# Side-chain replacements in an antibody Fv directed at a helical face of a histidine kinase

A helical surface that mixes nonpolar and charged side chains poses a problem of balance. A binder must cover the exposed hydrocarbon while leaving neighbouring lysines and glutamates either hydrated or suitably paired. Here the surface belonged to a histidine kinase from Verrucomicrobiota, possibly a single domain of it, and the binder was an antibody Fv. All complexes were computed models, and all binding outcomes were predictions drawn from them rather than measurements.

Target sequence: MEKKEAIDQIMSHCRDIASKVTSLHQLSPKLNDPAAHGEIIKALFELTKNVEVVKKQVMKSQKRDESPEM

Starting Fv: VH: QVQLVESGGGLIQPGGSLRLSCAVSGFSFSDSAMTWVRQAPGKGLEWVSVIGLLSIINYADSVVGRFTISRDNSKNTLYLQMNSLRAEDTAVYYCASDDERIGVLLYFAYWGQGTLVTVSS VL: DIQMTQSPSTLSASVGDRVTITCRASQSIGSLLAWYQQKPGKAPKLLIYDASSLQSGVPSRFSGSGSGTEFTLTISSLQPDDFATYYCQQAYSGLSATFGQGTKVDIK

Residues are numbered sequentially along each chain. Binder residues carry HC (heavy chain) or LC (light chain), and unprefixed residues belong to the target. In each round, a script altered the best design so far, termed the parent sequence, and the variant was compared with it.

## HC Leu54Tyr

HC Leu54, in CDR-H2, lay against Ala18, Thr48, Val51 and Glu52, and its backbone hydrogen-bonded to Glu52. With tyrosine there, the Fv was far less likely to bind, by the model. No reliable binding geometry emerged, possibly because this patch suited a compact aliphatic group better than a long, rigid phenol.

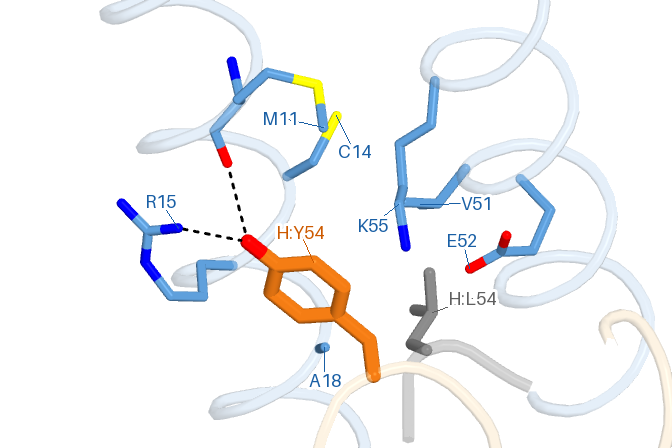
HC Leu54Tyr near Ala18, Val51, Glu52 and Lys55, with the old side chain gray, the new one orange and target residues blue. Only one of the repeated predictions is pictured each time, with dashes for its possible hydrogen bonds; a bond that most other predictions lack is treated as absent in the text.

## HC Val104Ser

In CDR-H3, HC Val104 rested on Lys42. Serine left the prediction essentially level, and the parent sequence was retained. The serine found no lasting partner, and the contacts of HC Glu100 with Phe45, LC Leu32 with Ile41 and LC Asp50 with Lys42 disappeared. These losses did not explain the neutral result.

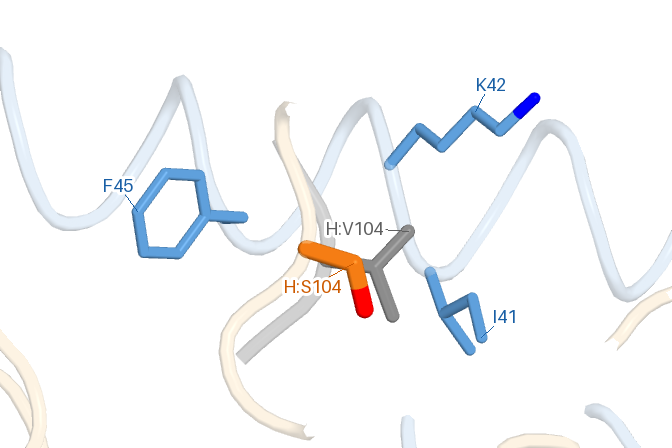
HC Val104Ser beside Ile41, Lys42 and Phe45.

## LC Tyr92Asp

LC Tyr92, in CDR-L3, covered Pro29, Pro34 and His37, with a backbone hydrogen bond to His37. Aspartate came out far behind in the prediction. The Fv could not be placed with confidence, suggesting that a small carboxylate was a poor substitute for an aromatic face against proline and histidine rings.

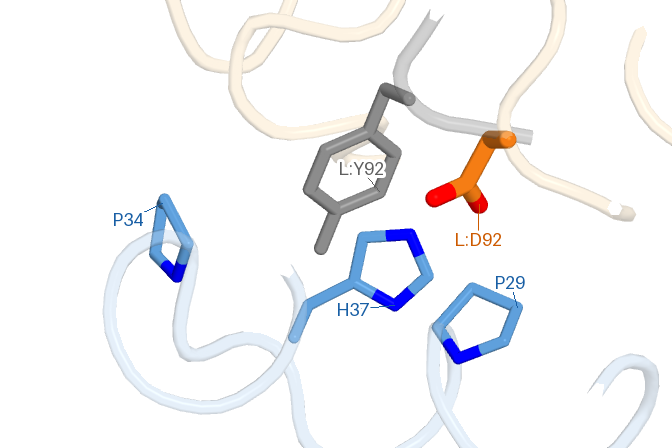
LC Tyr92Asp with Pro29, Pro34 and His37.

## HC Leu53Asn + HC Asp98Phe + HC Leu105His

HC Leu53, in CDR-H2, contacted Thr48, Lys49 and Glu52. In CDR-H3, HC Asp98 grazed Phe45 and HC Leu105 leaned on it. Together, the replacements were expected to reduce affinity sharply. The modelled complex was uncertain. Making both leucines polar may have removed useful hydrophobic burial, although no single replacement could be blamed.

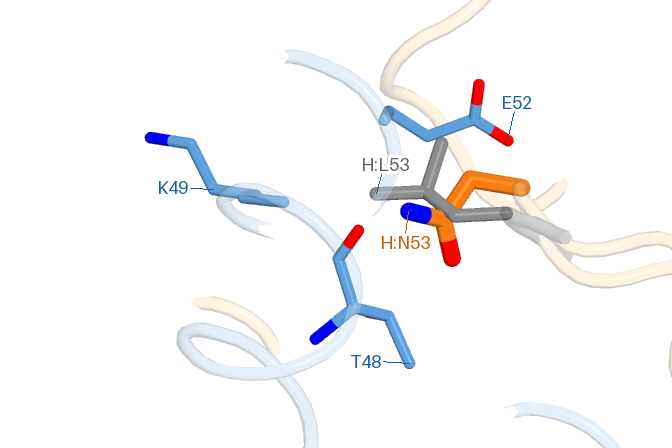
HC Leu53Asn, overlaid on the parent pose, with Thr48, Lys49 and Glu52.

## LC Tyr92Asn

This round substituted a neutral amide for the LC Tyr92 ring that met Pro29, Pro34 and His37. By the model, binding became far less likely, and again no dependable placement was found. Since asparagine fared like aspartate, loss of the ring seemed a better explanation than charge.

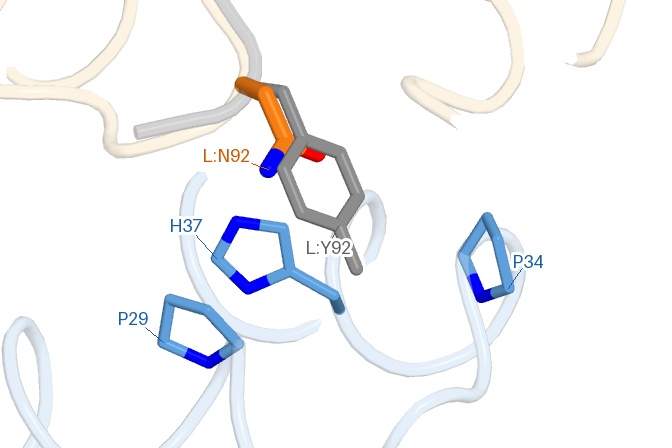
LC Tyr92Asn, overlaid on the parent pose, with Pro29, Pro34 and His37.

## HC Leu54Asn + HC Asp98Ala + HC Glu100Asp

HC Leu54 occupied the patch around Ala18 and Val51, HC Asp98 brushed Phe45, and HC Glu100, in CDR-H3, lay on Phe45 while forming a salt bridge with Lys49. The variant fell far behind in the prediction and had no well-defined orientation. Losing the leucine's nonpolar surface or shortening the glutamate's reach could each have contributed.

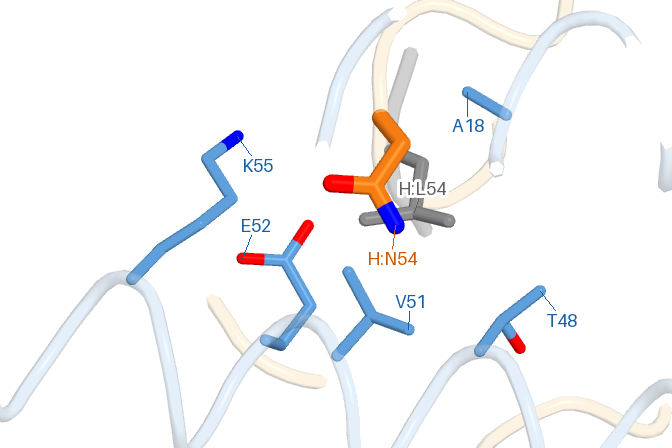
HC Leu54Asn, superposed on the parent pose, near Ala18, Thr48, Val51 and Glu52.

## HC Asp31Asn + LC Leu32Gln + LC Tyr92Phe

HC Asp31, in CDR-H1, formed a salt bridge with Lys56, LC Leu32, in CDR-L1, met Ile41, and LC Tyr92 spanned Pro29, Pro34 and His37. The combination was expected to reduce affinity. The new amides made only glancing contacts, and the salt bridge from LC Asp50 to Lys42 was lost. Phenylalanine gave up Pro29 but kept Pro34 and His37, which may explain why the setback was milder than with aspartate or asparagine there.

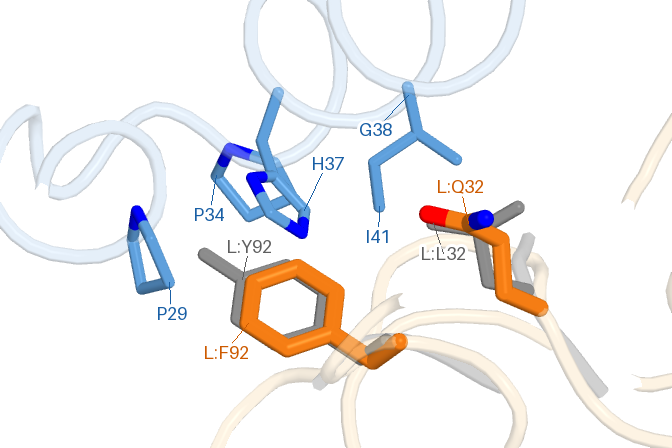
LC Tyr92Phe + LC Leu32Gln with Pro29, Pro34, His37, Gly38 and Ile41.

## HC Asp31Tyr

HC Asp31, the ionic partner of Lys56, was next changed alone. Tyrosine came out ahead in the prediction and entered the parent sequence. It lay across Lys49, Glu52 and Val53, while HC Leu53 gained contact with Phe45. Covering valine and the methylene groups of charged residues probably offered more than an exposed salt bridge, which competes with water.

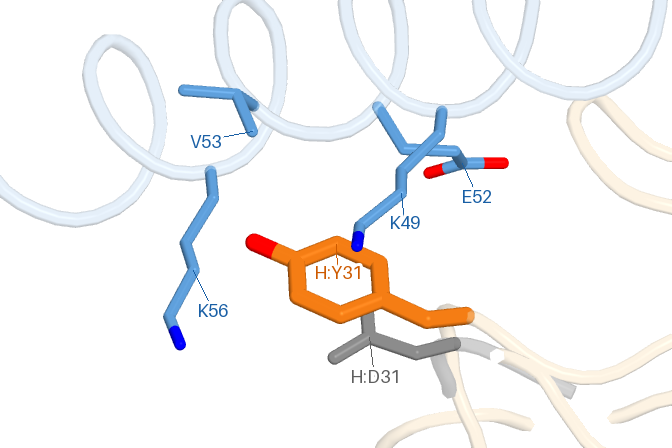
HC Asp31Tyr with Lys49, Glu52, Val53 and Lys56.

## LC Ser53Lys

LC Ser53, in CDR-L2, had no persistent target contact. The lysine variant was about as likely to bind, by the model, and was not adopted. Its charge lay near the similarly charged Lys42, and contacts of HC Leu53 with Phae45 and LC Leu95 with Thr22 lapsed, apparently at little cost.

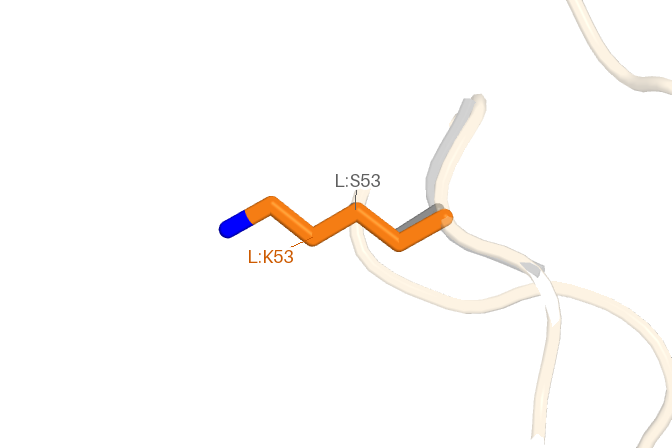
LC Ser53Lys, with no target residue near enough to be drawn.

## HC Gly103Lys + HC Leu105Pro + LC Ser53Lys

In the parent's CDR-H3, HC Gly103 skimmed Ile41, Lys42 and Phe45, and HC Leu105 now only brushed His25 and Phe45. LC Ser53 remained unengaged. These replacements were expected to enhance affinity, and all were carried forward.

HC Lys103 extended along Lys42, Phe45 and Glu46, forming a salt bridge with Glu46. HC Pro105 grazed Ile41, LC Lys53 again neared Lys42, and LC Leu32 gained Gly38. The combination of packing and charge pairing at HC Lys103 was a plausible source of the gain, but it was not tested separately.

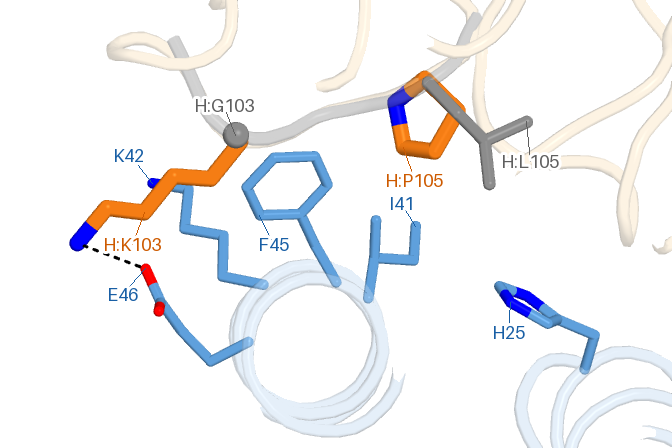
HC Gly103Lys + HC Leu105Pro with His25, Ile41, Lys42, Phe45 and Glu46.

## HC Leu54Tyr + HC Asp98Phe + HC Ile102Val

HC Leu54 still sat among Ala18, Thr48, Val51 and Glu52, while HC Asp98 and HC Ile102, in CDR-H3, lightly touched Phe45 and Lys42, respectively. The prediction put this variant far behind. HC Phe98 engaged Phe45 and HC Val102 stayed marginal, but HC Tyr54 reached only Lys55, and HC Leu53 lost Phe45 and Lys49. Disruption of CDR-H2 was the likely cause, given the earlier result for tyrosine alone.

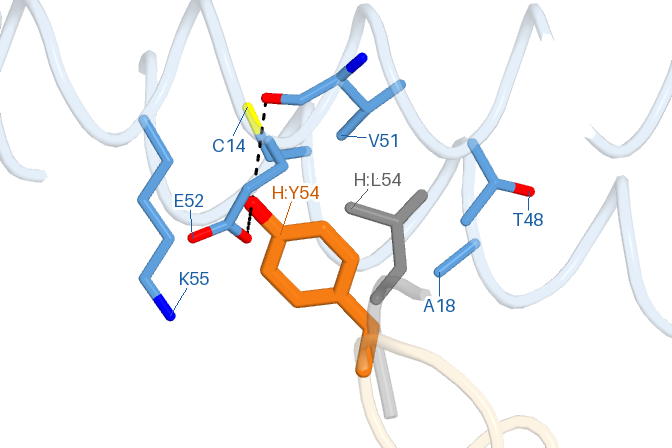
HC Leu54Tyr with Ala18, Thr48, Val51, Glu52 and Lys55.

## HC Leu54Asp

Aspartate was introduced where HC Leu54 met Ala18, Thr48, Val51 and Glu52. A large reduction in affinity was expected. The new residue merely grazed Lys55, and the loop's contacts shifted, with HC Leu53 trading Phe45 and Lys49 for Val51. Burying a carboxylate on a largely nonpolar patch beside Glu52 was presumably too costly.

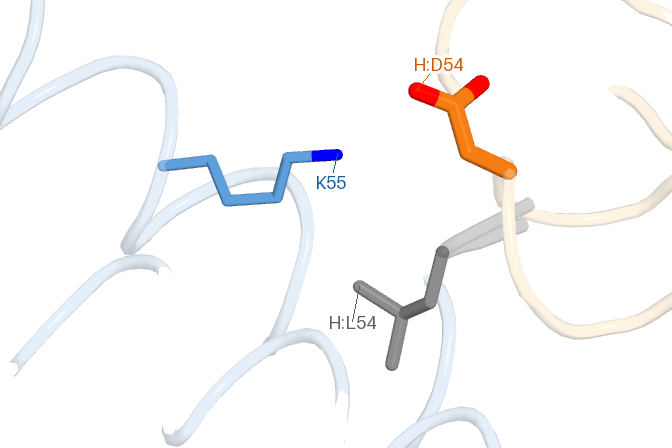
HC Leu54Asp near Lys55, with the parent binder overlaid on the variant's pose.

## HC Asp98Asn

HC Asp98 made only slight contact with Phae45. Its amide counterpart was more likely to bind, by the model, and joined the parent sequence. The asparagine remained peripheral, but HC Pro105 now settled against Phae45. Removing the charge may have altered the loop's conformation, although the residue's own contacts did not explain the gain.

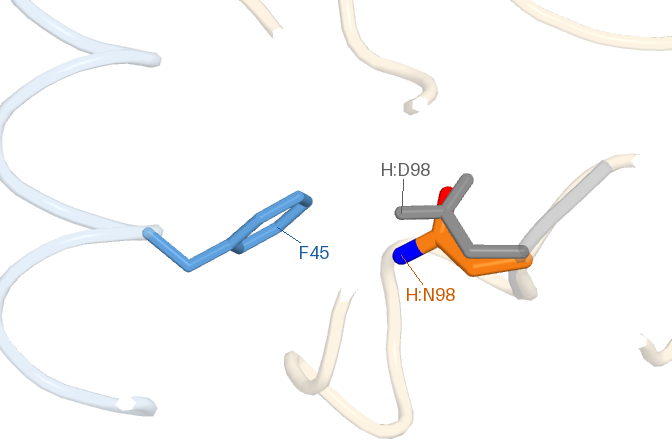
HC Asp98Asn beside Phe45.

## HC Tyr31Gly + HC Lys103Thr + LC Gly94Lys

HC Tyr31 covered Lys49, Glu52 and Val53, HC Lys103 engaged Lys42, Phe45 and Glu46, and LC Gly94, in CDR-L3, skimmed His25 and His37. This combination came out far behind in the prediction. HC Gly31 only brushed Phae45, and HC Thr103 kept Phae45 alone. LC Lys94 gained a hydrogen bond and packing with Gln26, which apparently could not offset the lost ring and salt bridge.

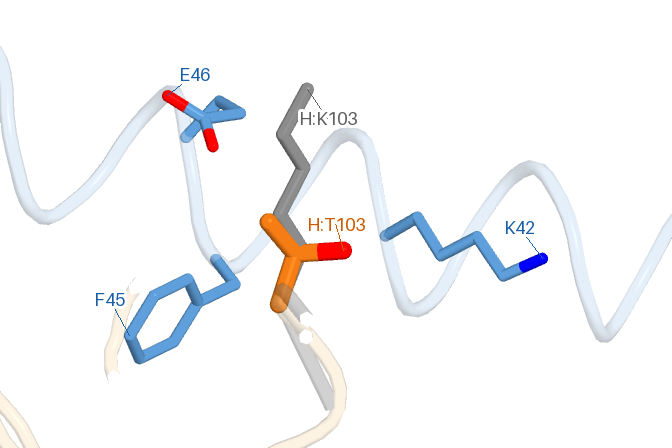
HC Lys103Thr with Lys42, Phe45 and Glu46.

## HC Tyr31Asp + HC Ile56Ser + HC Glu100Trp

HC Tyr31 lay over Lys49, Glu52 and Val53, HC Ile56, in CDR-H2, contacted Ala18 and Val21, and HC Glu100 met Phae45 and Lys49. The model judged the variant much less likely to bind. The aspartate and serine barely reached the target, while tryptophan kept both neighbours without the salt bridge. HC Leu54 also lost its backbone hydrogen bond. Several losses probably added together.

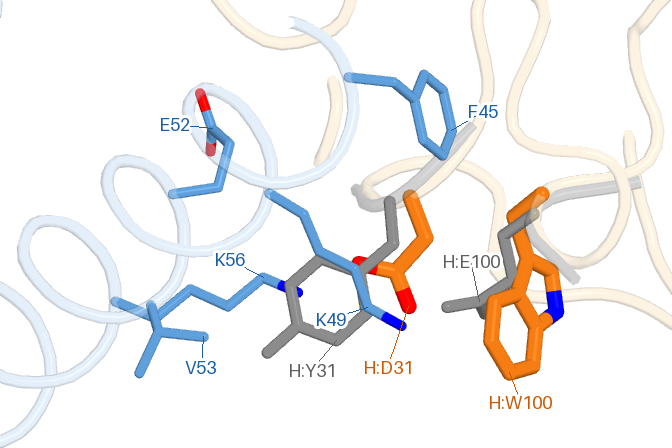
HC Tyr31Asp + HC Glu100Trp with Phe45, Lys49, Glu52, Val53 and Lys56.

## HC Leu54Lys

Lysine replaced HC Leu54 at its contact with Ala18, Thr48, Val51 and Glu52. The replacement was expected to reduce affinity greatly. Lysine formed no stable contact, even with Glu52, and HC Leu53 moved from Phe45 and Lys49 to Ala18 and Val51. The patch thus appeared to prefer leucine to a charge of either sign.

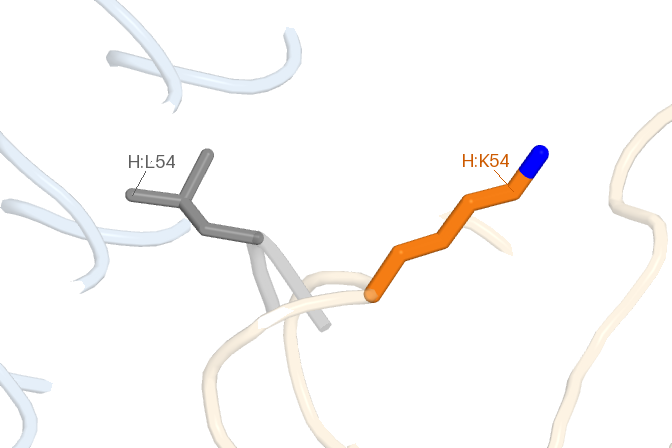
HC Leu54Lys, with the parent binder overlaid on the variant's pose and no target residue near enough to be drawn.

## HC Asp31Tyr + HC Asp98Asn + HC Gly103Lys + HC Leu105Pro + LC Ser53Lys

The best design carried these five replacements. It came out far ahead of the starting Fv in the prediction, with a confidently modelled interface.

Final Fv: VH: QVQLVESGGGLIQPGGSLRLSCAVSGFSFSYSAMTWVRQAPGKGLEWVSVIGLLSIINYADSVVGRFTISRDNSKNTLYLQMNSLRAEDTAVYYCASNDERIKVPLYFAYWGQGTLVTVSS VL: DIQMTQSPSTLSASVGDRVTITCRASQSIGSLLAWYQQKPGKAPKLLIYDASKLQSGVPSRFSGSGSGTEFTLTISSLQPDDFATYYCQQAYSGLSATFGQGTKVDIK

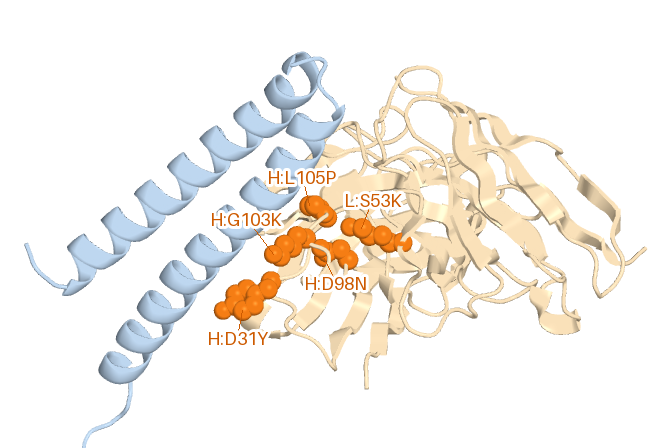
The final complex, with the target pale blue, the binder pale orange and side chains that differ from the start as orange spheres.

## What the target asked of a binder

The predictions most clearly favored two anchors: leucine at HC 54, against Ala18, Thr48, Val51 and Glu52, and tyrosine at LC 92, against Pro29, Pro34 and His37. They also preferred tyrosine to aspartate at HC 31, and neutral asparagine to aspartate at HC 98.

In the favored interface, HC Leu53 and HC Pro105 supplied nonpolar surface to Phase45, and HC Ile56 did so to Ala18 and Val21. The long side chains of HC Glu100 and HC Lys103 touched Phase45 while pairing with Lys49 and Glu46, respectively. Evidence for these five positions came only from combined replacements. HC 104 tolerated serine, and LC 53 tolerated lysine.

By the model, the changes to avoid were a bulky ring or a charge at HC 54, small polar residues at LC 92, and combinations that stripped nonpolar contact from several positions at once.